The target was a dynein heavy chain motor domain-containing protein, with this sequence: MRCTVRKEIQEAVAAYEDKPRDQWLFDYPAQVGLTGCQVWWATDVGIAFERVEQGFETALKDYNRKQITQLNSLIHMLLGDLTPRDRQKIMTVCTIDVHARDVVAGLISQKVTTGQAFAWLSQLRHRWDDKSRHCYINICDAQFQFSYEYLGNTNRLVITPLTDRYTHTVHGLHTFLKIWHW

The starting design was a 68-residue helical minibinder: SDDDEERAIKAIQAAVLLDLLNDYLEENGDDGDDEIKDFADAIENADDIDELEEVMDEILEAMRKAMS

The predicted pose of the binder on its target:
């Protein structure tokens, strides 16, 4: 099952830009789609920071507007005819996307202009690596490989000595913001 | 316990849905402060997942009404 989840994450990440979001979200199991959303969130914020550095000073605000539009699209899906399983998937995506929007809004409010700021580095940031064909998760200067265990939302990313250290260090800052990933 | 965790996740989902309703009402200049407070109290006072899901259904219906 791990090879199937890994292959589907690769496919979902690759297809993200080529499909309407309302089609893309329903083409994959919830865990795969959620991971794909998290990979592209980190990627798009990184691109926005690069554009700010190139002189596009509104790049982060422009991305935040796109996030708001995507959230409105999710609301319209929730108001439509969804099976209970699909409703749960879309609510899980909404939960993640509201957090993602609020993090970016916070970066804008704090006038963060670089991806090296603690406000950004302290976020769990998913990255798909084309060379190794693995998903990695970065927080500050730590990196973890995604486990690919099909468990829905899983705690397997967090139980290492390094994870315990960083969780303890930022616990009061991030506990409330990290809970809903489970 | 697993039930406590599942209830906490559902409460977070209900709160997220309420935040989305509040954002919509504020963007459109609607005075929804009393309704938002009533939903927040309902989420806080819910005893189990079934009550939270009922509150979420009510928030969705309020959202549907506001957007129609």
């Amino acid at each position: 099952m791990r090879c199937t989840v890994r292959k589907e994450i690769q496919e979902a990440v690759a297809a993200y830009e080529d499909k309407p979001r309302d089609q893309w979200l329903f083409d994959y199991p919830a865990q795969v789609g959620l991971t794909g959303c998290q990979v592209w969130w980190a990627t798009d914020v990184g691109i926005a920071f690069e554009r700010v550095e190139q002189g596009f000073e509104t790049a982060l605000k422009d991305y935040n507007r796109k996030q708001i539009t995507q959230l409105n699209s999710l609301i319209h899906m929730l108001l439509g005819d969804l099976t209970p399983r699909d409703r749960q998937k879309i609510m899980t995506v909404c939960t993640i996307d509201v957090h993602a929007r609020d993090v970016v809004a916070g970066l804008i409010s704090q006038k963060v202009t670089t991806g090296q700021a603690f406000a950004w580095l302290s976020q769990l940031r998913h990255r798909w690596d084309d060379k190794s064909r693995h998903c990695y998760i970065n927080i500050c200067d730590a990196q973890f490989q995604f486990s690919y265990e099909y468990l829905g939302n899983t705690n397997r990313l967090v139980i290492t000595p390094l994870t315990d250290r960083y969780t303890h260090t930022v616990h009061g800052l991030h506990t409330f913001l990290k809970i809903w990933h489970w | 316990s697993d039930d406590d965790e599942e209830r906490a996740i559902k409460a977070i989902q209900a709160a997220v849905l309420l935040d989305l309703l509040n954002d919509y009402l504020e963007e459109n200049g609607d005075d929804g402060d009393d309704e938002i407070k009533d939903f927040a109290d309902a989420i806080e006072n819910a005893d189990d997942i079934d009550e939270l899901e009922e509150v979420m259904d009510e928030i969705l219906e309020a959202m549907r009404k506001a957007m129609s």

The site was largely helical. The binder's first helix lay against target Met91, Thr95 and Val98, its third against Leu79, and both reached Ile75 and Met91. Salt bridges joined binder Asp23 to target Arg101 and binder Asp57 to target Arg87. All structures and outcomes here came from a prediction model, and real binding may differ. Each step made one mutation in the template, the best design up to that point.

The predicted effect of the first mutation, Leu60Phe in helix 3, was weaker binding. Leucine had only grazed target Leu78, Leu79 and Arg87. Phenylalanine settled against Leu78, but the binder shifted, suggesting that the rigid ring was awkward to accommodate. The template kept its leucine.

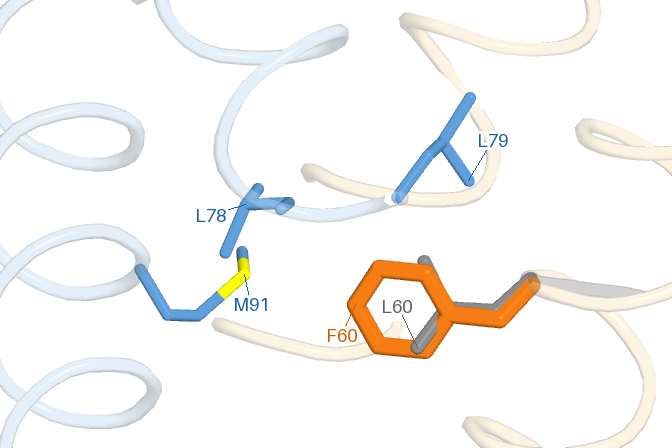
Leu60Phe near target Leu78, Leu79 and Met91, with the old side chain gray, the new one orange and target residues blue. Here and below, any dashes link polar atoms that lie close in one sampled model; the discussion ignores those that don't recur across predictions.

For Leu17Ser in helix 1, the predicted outcome against the template was a loss. Leucine had rested on target Met91, which the small, polar serine hardly reached. The binder moved and found other contacts, including a salt bridge from its Asp2 to target Arg156, but these apparently could not replace the hydrophobic packing.

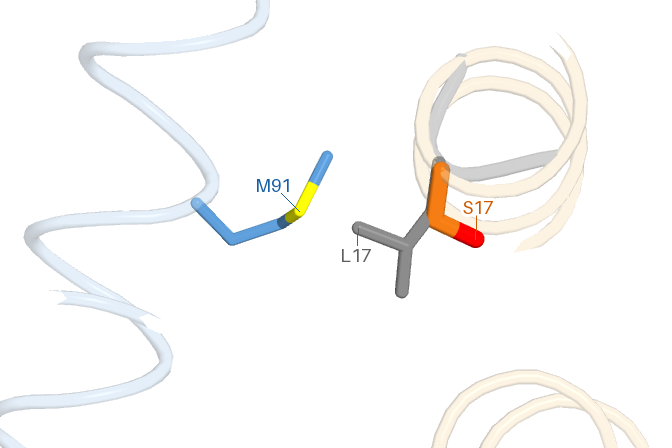
Leu17Ser beside target Met91.

With Gln13Val, one turn earlier in that helix, modelled affinity fell steeply. Glutamine had also leaned on target Met91, whereas the valine variant could not be placed on the target with confidence. Valine is shorter, branches near the backbone and has no polar tip, any of which might have mattered.

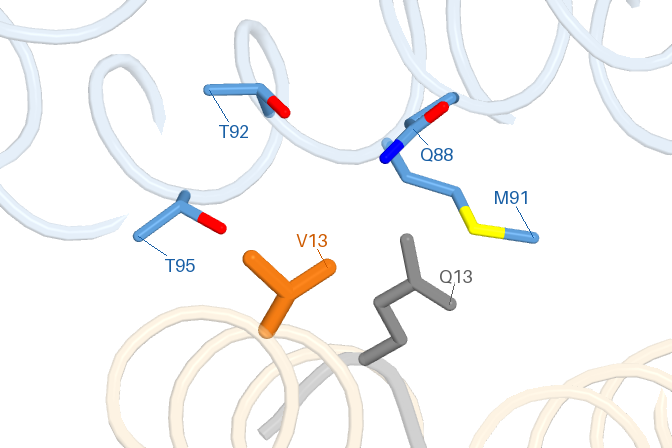
Gln13Val with target Gln88, Met91, Thr92 and Thr95.

The expected effect of Val16Phe was much weaker binding. Valine had fitted against target Thr95 and Val98, and with phenylalanine the model found no reliable arrangement for the complex. The helices probably lay too close here to admit a ring.

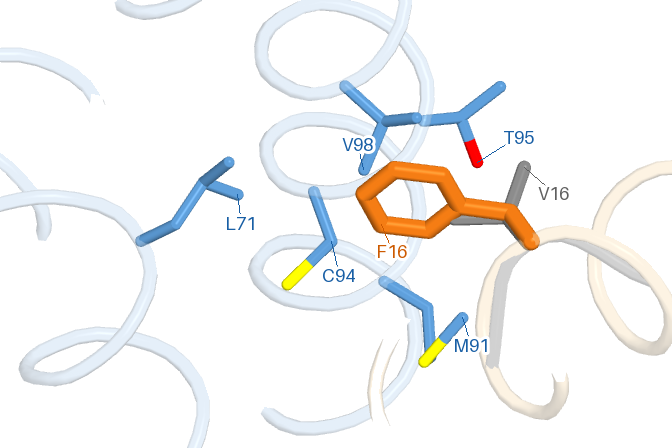
Val16Phe on the earlier design's pose, with target Met91, Cys94, Thr95 and Val98.

Compared with the template, Met67Arg at the end of helix 3 was a predicted wash. Methionine had covered target Ile75 and Leu79, while arginine only brushed them and Asn72. Binder Ile9 picked up target Ile159 as the pose adjusted, perhaps offsetting the looser packing. Methionine stayed.

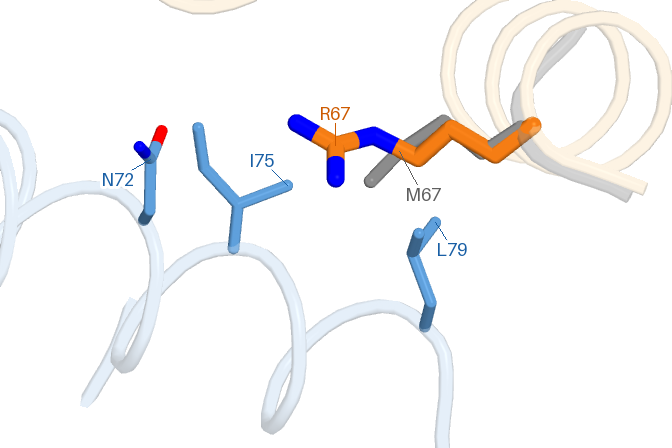
Met67Arg near target Asn72, Ile75 and Leu79.

When Arg64Tyr was made in the same helix, computed affinity slipped. Arginine had both lain against target Leu79 and hydrogen-bonded to its backbone. Tyrosine kept the packing but lost the bond. That polar link seemed to be worth more than the contacts gained elsewhere, such as binder Leu60 on target Leu78.

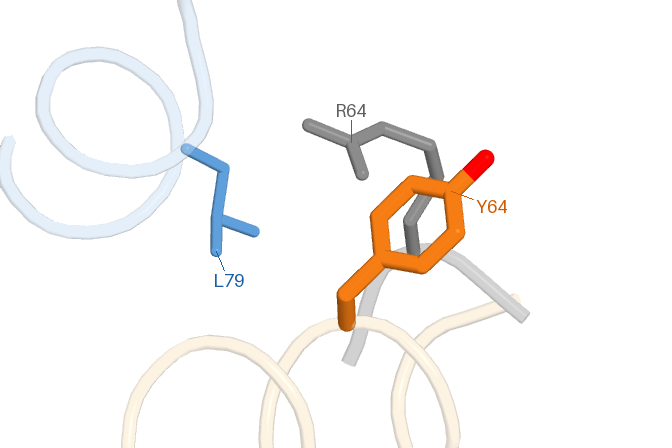
Arg64Tyr beside target Leu79.

Leu20Gln, in helix 1, was expected to weaken binding. Leucine had spanned target Ile75 and Val98. Glutamine held on to Ile75, reached Leu71 and hydrogen-bonded to Arg101, but gave up Val98. An amide was probably a poor match for this greasy patch, even with a bonding partner nearby.

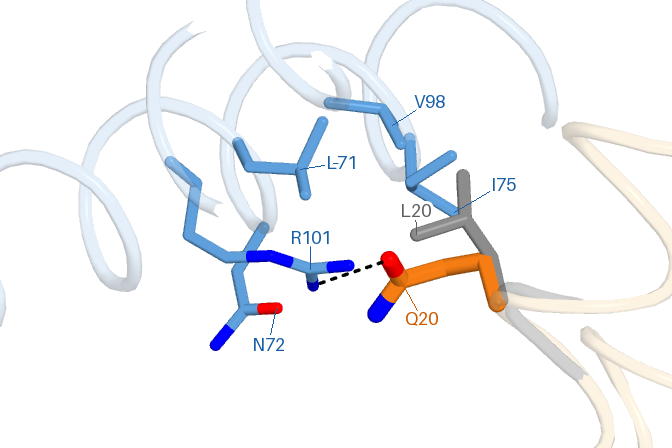
Leu20Gln among target Leu71, Ile75, Val98 and Arg101.

The predicted outcome of Gln13His, relative to the template, was a gain. Histidine preserved glutamine's contact with target Met91 and added a hydrogen bond to Thr92, plausibly because its ring offers both a flat face and polar nitrogens. As the binder resettled, its Val16 traded target Val98 for Met91, and its Leu60 closed on target Leu78 and Arg87. This design became the template.

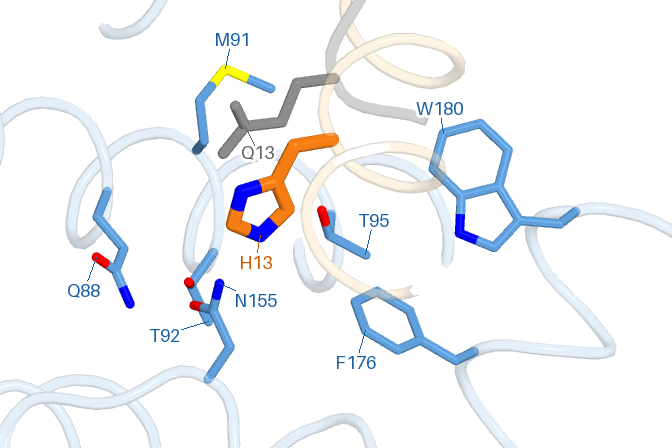
Gln13His with target Gln88, Met91, Thr92 and Thr95.

With Asp19His, also in helix 1, modelled affinity was roughly preserved. Aspartate had had no consistent partner on the target. Histidine met target Leu162, while binder Leu60 let go of target Arg87. The exchange appeared to bring no net benefit, and it was not kept.

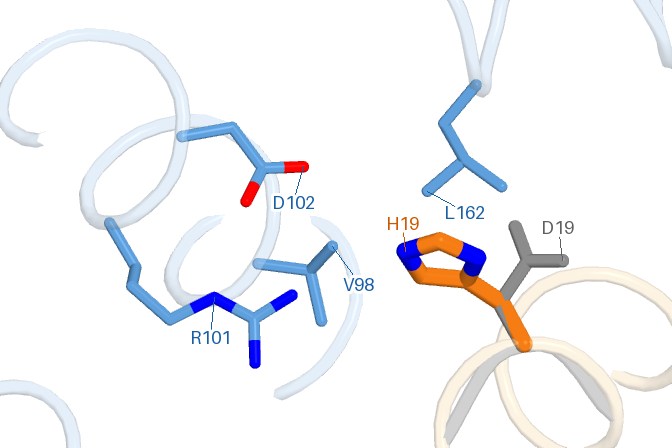
Asp19His with target Val98, Arg101, Asp102 and Leu162.

The computed effect of Leu20Trp was weaker binding. In this template, leucine sat on target Ile75, Cys94 and Val98. Tryptophan kept Ile75, touched Leu71 and hydrogen-bonded to Asn72, but left Cys94 and Val98. The binder's Val16 and Leu60 lost packing too. Like glutamine before it, tryptophan gained a hydrogen bond and abandoned Val98, suggesting that leucine's fit mattered more than bulk or polar bonding.

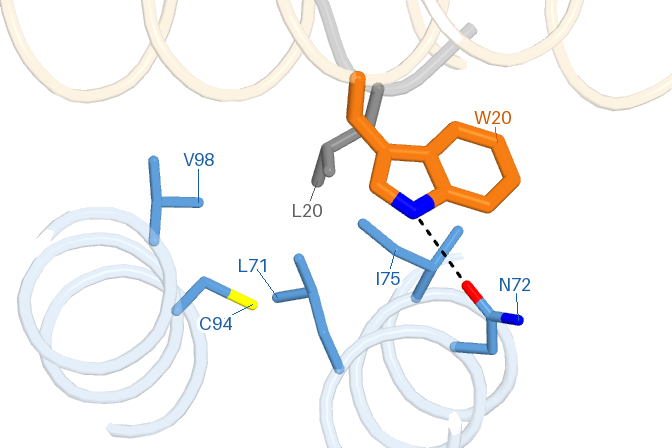
Leu20Trp among target Leu71, Asn72, Ile75, Cys94 and Val98.

Set against the template, Ile9Glu, early in helix 1, came out about even in predicted binding. Packing on target Ile159 gave way to a hydrogen bond with target Gln88, and contacts elsewhere were both gained and lost. The position seemed to tolerate either chemistry, and isoleucine remained.

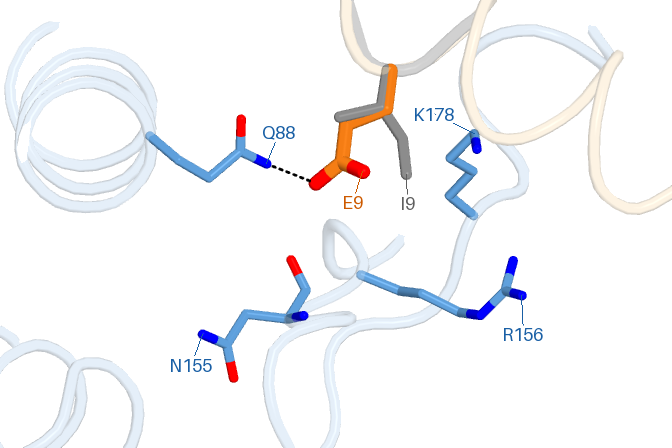
Ile9Glu with target Gln88, Asn155 and Arg156.

Where His13Asn was made, computed affinity dropped sharply. Asparagine still touched target Met91 but lacked the bond to Thr92, and binder Val16 and Leu60 lost their holds on target Met91 and Leu78. The missing bond was unlikely to be the whole story, since glutamine had lacked it too. Valine and asparagine are both shorter than glutamine and histidine, so reach may have been what this position required.

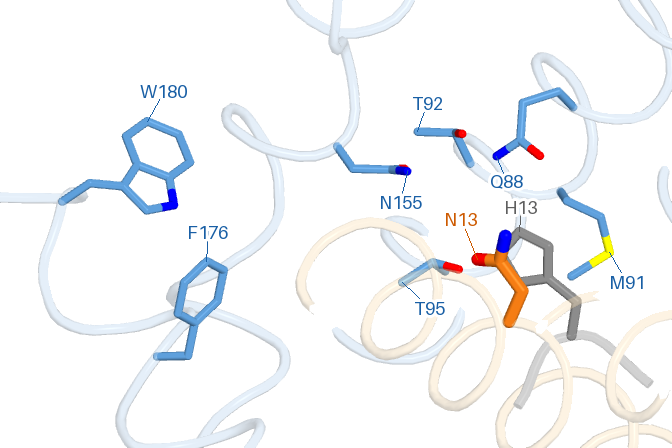
His13Asn with target Gln88, Met91, Thr92 and Thr95.

The expected effect of Asp19Lys was stronger binding. Where aspartate had been unengaged, lysine lay along target Val98, Phe176 and Trp180 and formed a salt bridge with Asp102, despite the like charge of nearby Arg101. Binder Ile12 also gained target Leu173, though Met67 in helix 3 lost target Leu79. Since histidine had made little difference here, lysine's long hydrocarbon stem and charged tip probably counted for more than the removal of aspartate. The template now carried both His13 and Lys19.

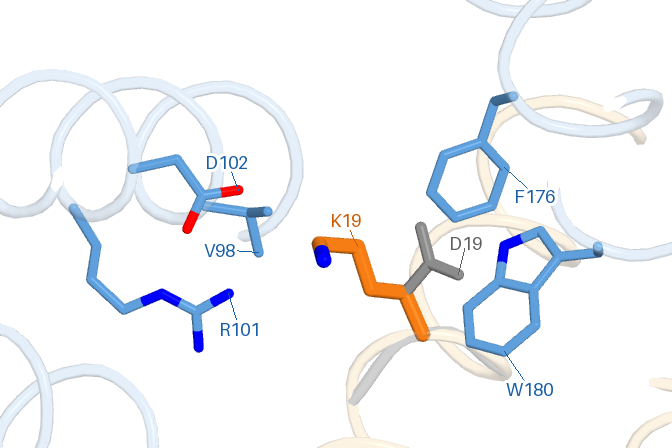
Asp19Lys with target Val98, Arg101, Asp102, Phe176 and Trp180.

For Tyr24Lys in helix 1, the predicted result against the new template was a draw. Neither side chain made lasting contact with the target, which probably explains why so large a chemical change mattered so little. Tyrosine was retained.

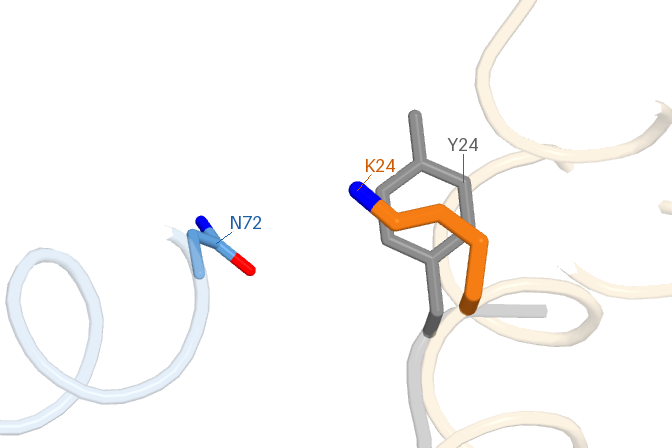
Tyr24Lys with target Asn72.

With Glu35Thr in helix 2, modelled affinity held about level. Glutamate and threonine both stayed clear of the target, so the lost charge had no obvious partner to affect. Some contacts elsewhere rearranged, and the template was unchanged.

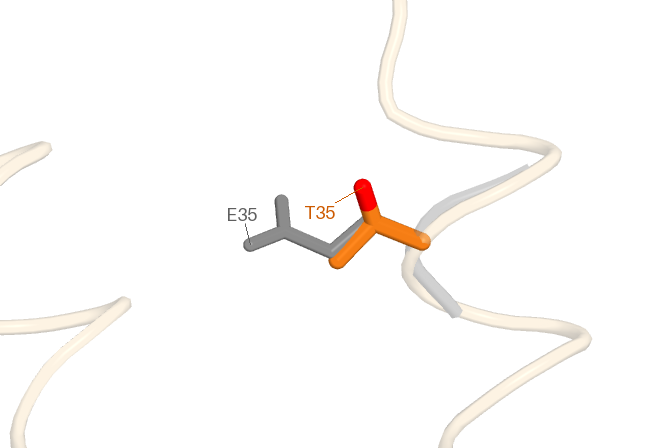
Glu35Thr, with no target residue close enough to be drawn.

The best design carried Gln13His and Asp19Lys. It had a confidently modelled interface and was predicted to bind far better than the start: SDDDEERAIKAIHAAVLLKLLNDYLEENGDDGDDEIKDFADAIENADDIDELEEVMDEILEAMRKAMS

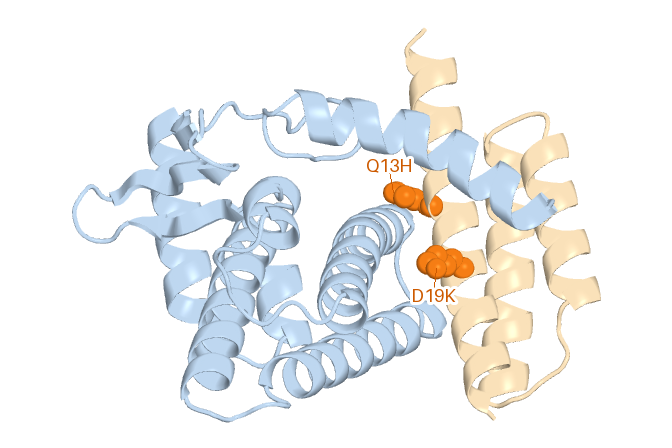
The final complex, with the target pale blue, the binder pale orange and the side chains that differ from the start as orange spheres.

The predictions favored a binder whose first helix fitted closely over the target's hydrophobic surface. Binder position 16 suited a compact valine against target Met91, Cys94 and Thr95, position 17 a leucine on Met91, and position 20 a leucine across Ile75, Cys94 and Val98. Position 13 did best with histidine on target Met91, although its bond to Thr92 was not a steady feature of the final model. Position 19 favored a long, positive side chain that could cross target Phe176 and Trp180 and pair with Asp102.

On helix 3, the models preferred leucine at 60 against target Leu78 and Leu79, and arginine at 64 bonded to the Leu79 backbone. The salt bridges from binder Asp23 and Asp57 persisted but were never tested, while positions 9, 24, 35 and 67 each tolerated the one substitution tried. The changes disfavored by the predictions were aromatic rings at 16, 20, 60 and 64, polar replacements for the leucines at 17 and 20, and short side chains at 13.